Student: The target is a DUF928 domain-containing protein from Cyanobacteriota: MKFKPSQIALSVSLLSVVSISQFTSAQQRIRFTPPPSPSTSTPSDRGTGAGARGCDKEFAGLKALVPSPSPNDQWGLTVSDRPTIWFNIPTGVKAGTLVEWKLRNATNKVIYRTTTRLPKTDPGVVSFSIPESVAPLAVSTYQWDFAIYCESGTRDPNNPSDDIIDRPLVKKGRVQKVSVPPALQQELAEAKTPLDQAKAYARYGIWYDALTVLGKQIQTAQKPDKAILEAWNELLRQQKLEGKASATVTSCCKL

The starting minibinder is: MDKDYLQEFERLLAEFEATGGDDDEPEAELRRFPAYRRFRRYSKLIQDNPNPTDEEIERAVSA

Predicted starting complex, target first:
Amino acid sequence: MKFKPSQIALSVSLLSVVSISQFTSAQQRIRFTPPPSPSTSTPSDRGTGAGARGCDKEFAGLKALVPSPSPNDQWGLTVSDRPTIWFNIPTGVKAGTLVEWKLRNATNKVIYRTTTRLPKTDPGVVSFSIPESVAPLAVSTYQWDFAIYCESGTRDPNNPSDDIIDRPLVKKGRVQKVSVPPALQQELAEAKTPLDQAKAYARYGIWYDALTVLGKQIQTAQKPDKAILEAWNELLRQQKLEGKASATVTSCCKL
Amino acid sequence: MDKDYLQEFERLLAEFEATGGDDDEPEAELRRFPAYRRFRRYSKLIQDNPNPTDEEIERAVSA
């Protein structure tokens, strides 16, 4: 067949282009592009020295997996109506550990609060999603508060029946809801895998959604994809969020 | 108004530390403050019943 050489030359050119594109795409690491953050921030600690008492030792290394664009300011973007917040708890938690979760609007009003007892959870990453009972988030900035209580906090040597409650460990951060950029919307529509989606979110600086795509894949898969695990660890490394047990994503938690 | 008894207690702790409160006995001095007592009652309530109603909370912290 005489136009096989012409078709073979076109096919070789197409294969070369496809091979170069596939090879380049397969080797690219996920890359988070930090968006411009608000210039003002509030310190996230619970006062000077007070954070060294209470439940801090019981939950040593507990960290929200949220970027810190400035000291004491945990902040990131979402396009989700109900973003998920991720925490590394290197100690794990005992069954029945009490957690209080709050969401505040831009005027500091609590718009959602829940208190729940966690199941026994091995050292690793846990997640908290905003439930469907909460109205979809508007384009605005919200603050979440996470308080975790420890068992050993009810002691008063002078009055044992009127115990002093240990201070819970409190973590705070912000989630800013933005509209989906049209270019990001197009990239997401073209994404063929969760990894492609996470890469798209990360390129546009949408931290919560990039991390959540990866985290939910690890949470729900029988055998997490190695490429998904590598992307998860790479996002955390890029934001200095890696820690003991941060590569282990647990099935906790339902609110 | 938003009734957040943990936040009230956190503000008390911050003010106490800012005025040079006694680091050796901070909890004993804290027991005198209404914000400490409200938080303690709130914390005890949620330990026994993690999803109390607003009425149950107000009764506990006002007792």

All structures and binding outcomes here come from computation rather than measurement.

Does predicted binding rise after editing Pro50 to Asn?

Tutor: No, it stays about flat. This binder loop residue trades packing on target Thr115 for Arg117. Nearby contacts form, but binder Arg31 leaves target Ile164. The start remains the reference, our best design so far.

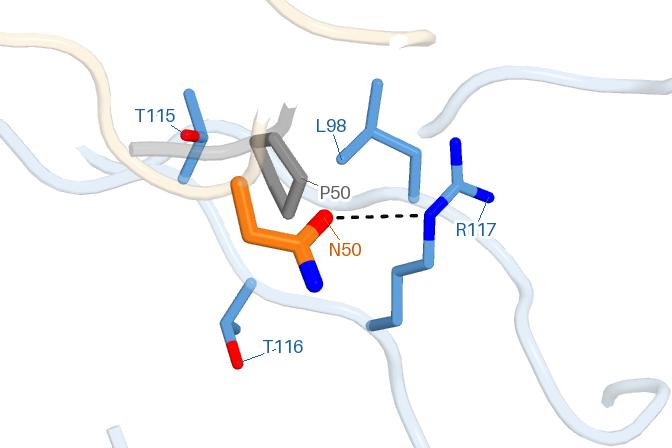
Pro50 to Asn near target Thr115 and Arg117, with the old side chain gray, the new one orange and target residues blue. These views use one predicted model apiece and draw its polar contacts as dashes; the discussion ignores those that don't recur across predictions.

Student: True or false: with Asp2 to Pro and Asp23 to Leu, predicted binding falls below the reference's.

Tutor: False; it is about as good. Binder position 2 goes from grazing target Val110 to grazing Arg113, and position 23, also in a loop, has no lasting contact either way. Neither edit is kept.

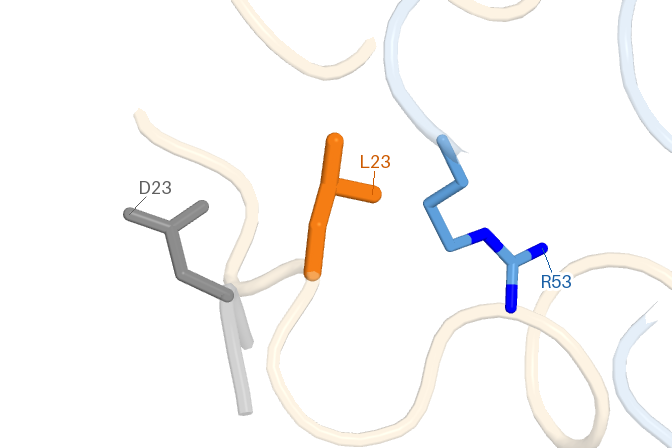
Asp23 to Leu, shown with target Arg53.

Student: Do Asp2 to Pro and Ser43 to His strengthen or weaken the modelled complex?

Tutor: They strengthen it, making a new reference. In helix 3, Ser43 only brushes target Tyr149 and Ile165, whereas histidine packs against both. Pro2 has no steady contact, so fuller packing is the likely reason, though neither edit is tested alone.

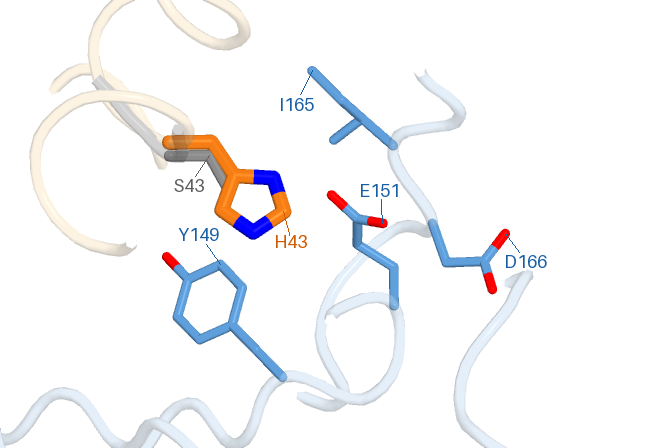
Ser43 to His beside target Tyr149 and Ile165.

Student: Is complex formation predicted to be favored or disfavored by Leu6 to Ala, Glu10 to Ala and Leu13 to Glu?

Tutor: Disfavored, so the reference stands. Along helix 1, Ala6 still meets target Pro168, and Glu13 adds a salt bridge to target Arg167. However, position 10 loses its salt bridge to target Lys172 and its packing on Val170, and the pose shifts. Those losses may outweigh the new charge pair.

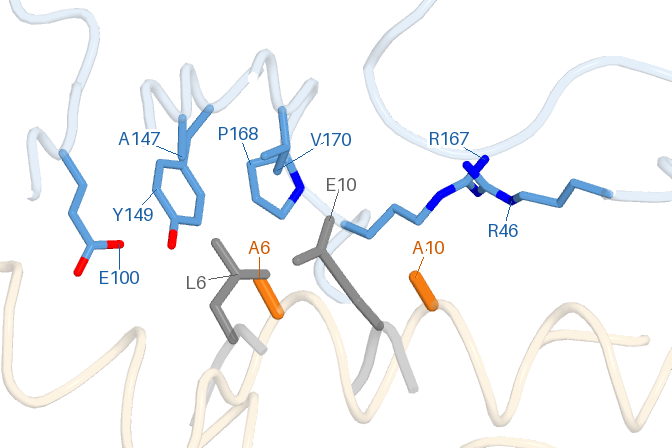
Leu6 to Ala and Glu10 to Ala near target Arg167, Pro168 and Val170.

Student: Tell me what Ile46 to Tyr and Asp48 to Lys do to predicted affinity.

Tutor: They lower it sharply and are dropped. In the reference's helix 3, Ile46 nestles against target Leu98, Thr115 and Tyr149, while Asp48 has no stable partner. The variant cannot be placed reliably; perhaps tyrosine is too bulky for that patch.

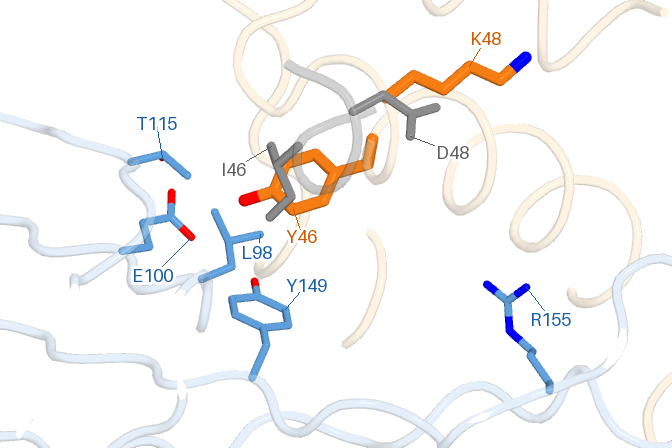
Ile46 to Tyr and Asp48 to Lys, with target Leu98, Thr115 and Tyr149.

Student: Does computed binding rise after Met1 to Phe, Glu17 to Thr and Arg40 to Tyr?

Tutor: No, it falls steeply, and we keep the reference. There, Met1 lies against target Tyr112 and Arg113, Glu17 skims target Gly51, and Arg40 hydrogen-bonds to the target's Asp163 backbone and touches Ile165. With no trustworthy pose for the variant, no single edit can be blamed.

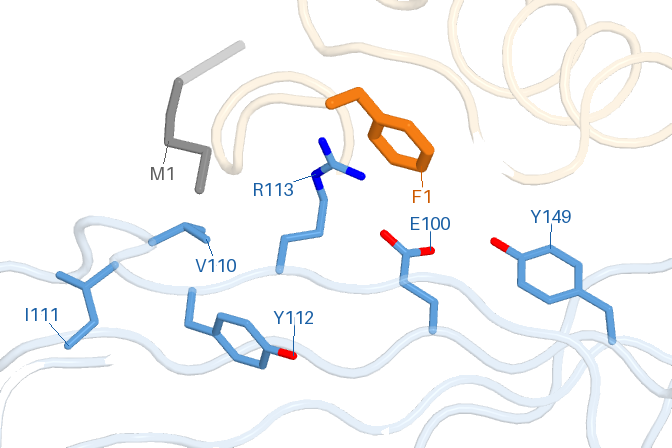
Met1 to Phe, overlaid on the earlier pose near target Tyr112 and Arg113.

Student: True or false: His43 to Val with Pro52 to His reduces predicted binding.

Tutor: False; it is much the same, and the reference stays. Valine packs against target Tyr149 and Ile165 as histidine does, suggesting that a ring is unnecessary there. Binder loop position 52 loses its backbone hydrogen bond to target Arg113.

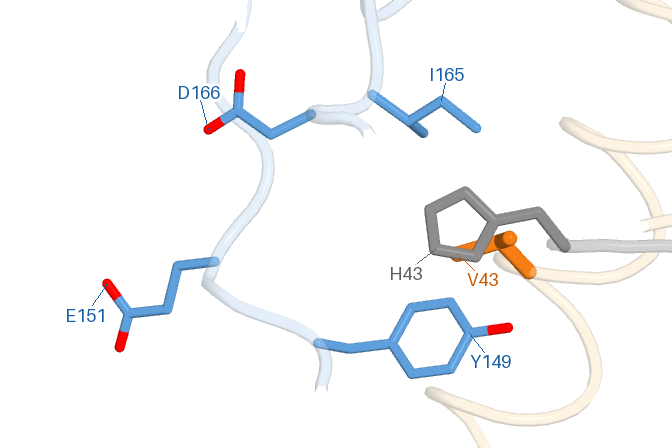
His43 to Val beside target Tyr149 and Ile165.

Student: Do Asp4 to Ser, Gln7 to Ser and Asp22 to Val strengthen or weaken the predicted complex?

Tutor: They weaken it greatly, leaving no dependable pose, and are discarded. Asp4, in the binder's opening loop, forms salt bridges with target Lys102 and Arg104, which neutral serine cannot replace. That is the likeliest cost, since Gln7 has only glancing contacts and Asp22 no steady ones.

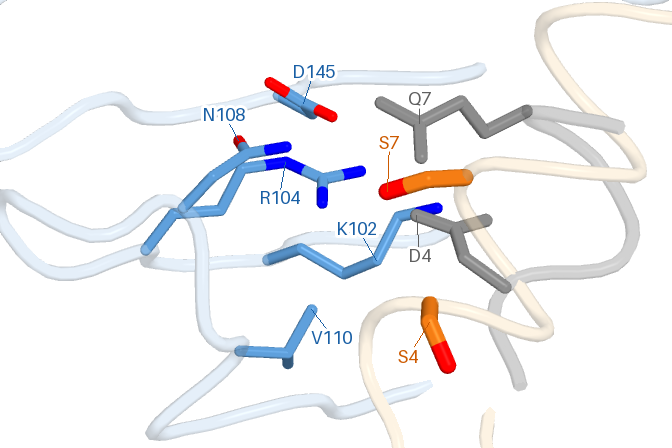
Asp4 to Ser and Gln7 to Ser, overlaid on the earlier pose near target Lys102, Arg104 and Asn108.

Student: Do the predictions favor or disfavor complex formation with Met1 to Pro and Gln47 to Glu?

Tutor: They strongly disfavor it, so neither is kept. Proline loses methionine's packing on target Tyr112 and Arg113, and binder Asp4 stops packing against target Lys102. Glu47 retains the backbone hydrogen bond to target Arg117. A loosened N-terminus is plausible, though the added charge may also matter.

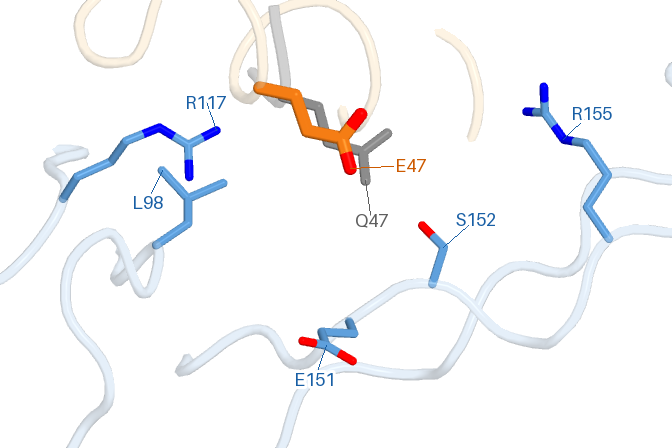
Gln47 to Glu near target Leu98 and Arg117.

Student: What does Pro52 to Ala do to expected affinity?

Tutor: It raises it, and this becomes the reference. The loop gives up its backbone hydrogen bond to target Arg113, but binder Tyr42 now packs against and hydrogen-bonds to that arginine, and binder Met1 reaches target Val110. Alanine may let the surroundings settle differently. Removing proline may not suffice, since histidine here, alongside Val43, brings no gain.

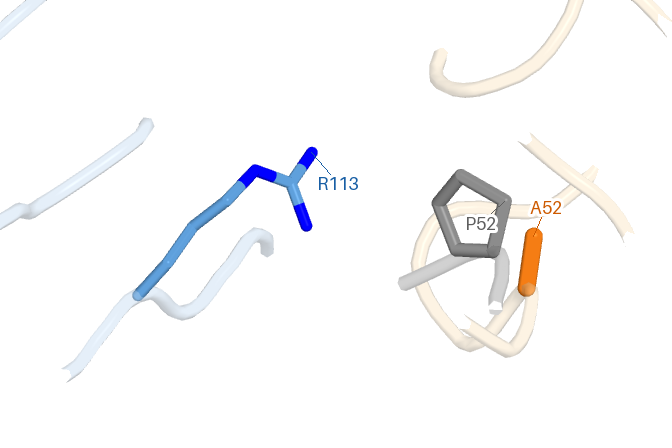
Pro52 to Ala, shown with target Arg113.

Student: Does predicted binding rise after Asp4 to Gln?

Tutor: No, it drops heavily, with no convincing pose, and Asp4 stays. Glutamine can hydrogen-bond but lacks the charge to pair with target Lys102 and Arg104. This round isolates position 4 and, like the serine variant, suggests that those salt bridges matter despite the target's acidic Asp145 nearby.

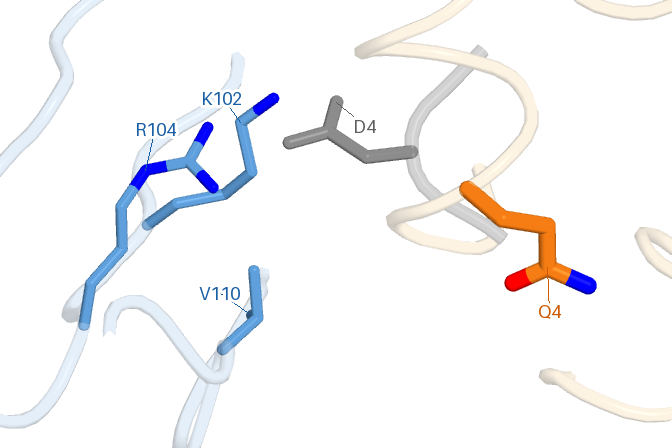
Asp4 to Gln, overlaid on the earlier pose near target Lys102 and Arg104.

Student: True or false: with Asp23 to Leu alone, the design is expected to bind less well.

Tutor: False; it does about equally well. This previously unengaged loop position gains a backbone hydrogen bond to target Arg53, without evident benefit. The reference is unchanged.

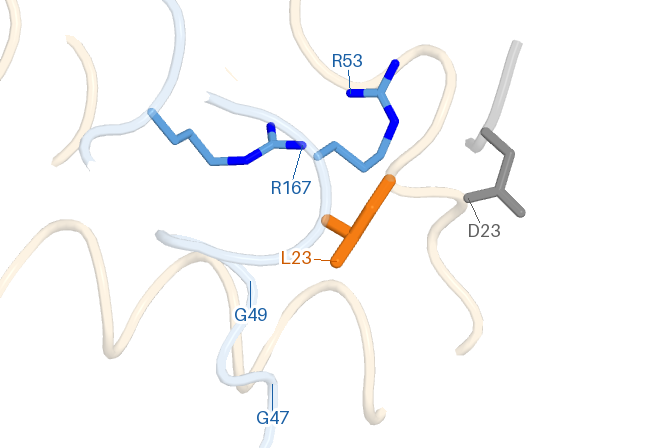
Asp23 to Leu near target Arg53, with the old binder overlaid on the new pose.

Student: Do Asp23 to Leu, Arg40 to Ser and Asp48 to Arg strengthen or weaken the modelled complex?

Tutor: They strengthen it, and all three enter the reference. Their own contacts explain little: Leu23 has no steady partner, position 40 goes from brushing target Ser161 and Asp162 to brushing Asp163 and Ile165, and Arg48 just reaches target Arg117. Elsewhere, Glu27 and Leu30 of binder helix 2 settle onto the target loop around Gly51, which may help.

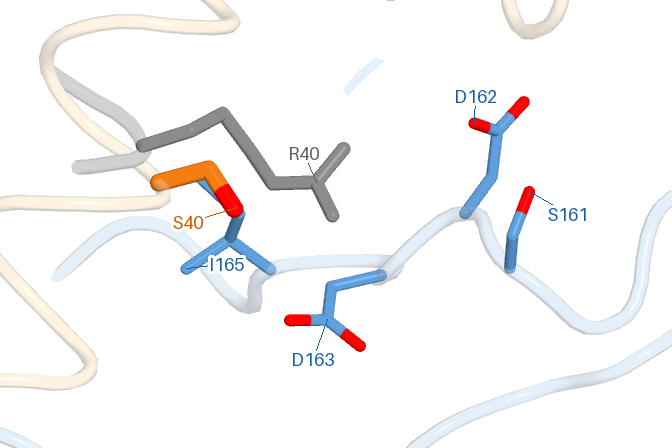
Arg40 to Ser near target Ser161, Asp162, Asp163 and Ile165.

Student: Is predicted complex formation favored or disfavored by Tyr42 to Arg?

Tutor: Heavily disfavored, with no reliable pose, so tyrosine stays. From helix 3, it packs against and hydrogen-bonds to both target Glu100 and Arg113. Arginine could pair with the glutamate, but it lacks the ring and probably repels Arg113.

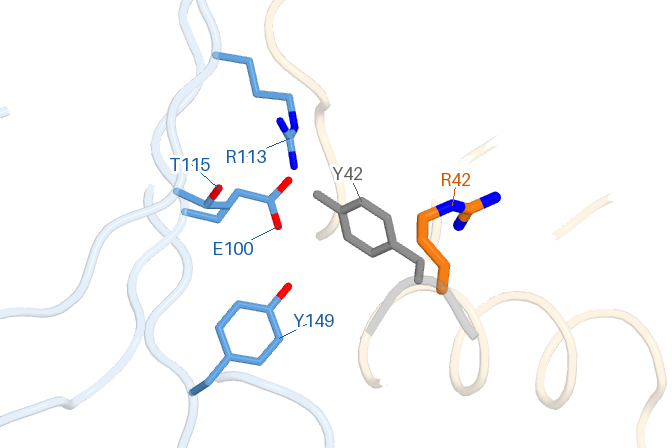
Tyr42 to Arg, overlaid on the earlier pose near target Glu100 and Arg113.

Student: Tell me what Phe16 to Ile does to computed affinity.

Tutor: It lowers it greatly, leaving the pose uncertain, and is not kept. Phe16 only grazes target Ala50, so its contacts do not explain this. The ring might support the binder's own fold, or the beta-branched isoleucine might suit helix 1 poorly.

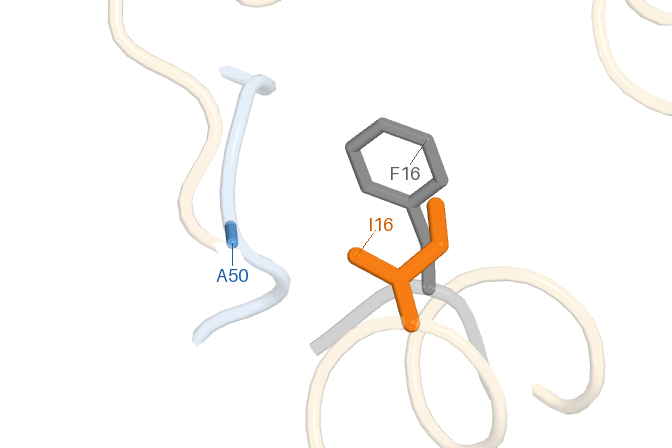
Phe16 to Ile, overlaid on the earlier pose near target Ala50.

Student: Which design ranks highest overall?

Tutor: The one combining Asp2 to Pro, Asp23 to Leu, Arg40 to Ser, Ser43 to His, Asp48 to Arg and Pro52 to Ala. It has a confidently modelled interface and is predicted to bind far better than the start: MPKDYLQEFERLLAEFEATGGDLDEPEAELRRFPAYRRFSRYHKLIQRNPNATDEEIERAVSA

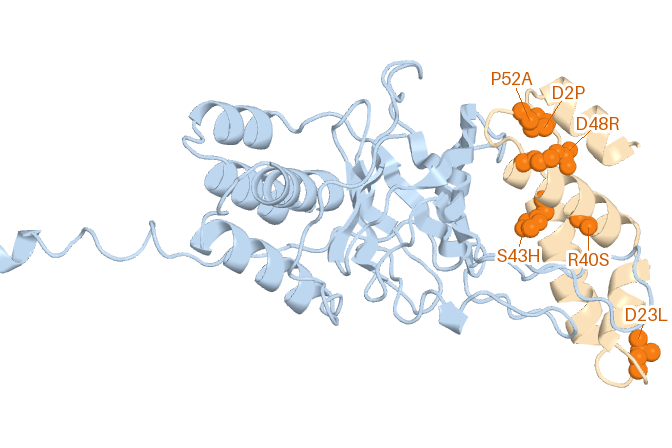
The final complex, with the target pale blue, the binder pale orange and side chains that differ from the start as orange spheres.

Student: What does this target want from a binder?

Tutor: The predictions favor an acidic side chain at binder position 4, facing target Lys102 and Arg104, and tyrosine at 42, spanning target Glu100 and Arg113. Single edits also support phenylalanine at 16 and alanine at 52, probably through indirect effects.

Combined edits give more tentative support to methionine at 1, glutamate at 10 opposite target Lys172, histidine or valine at 43 against target Tyr149 and Ile165, and a compact hydrophobic residue at 46 beside target Leu98. The predictions argue against neutralizing position 4, putting arginine at 42 or isoleucine at 16, and possibly against enlarging 46 or placing proline at 1.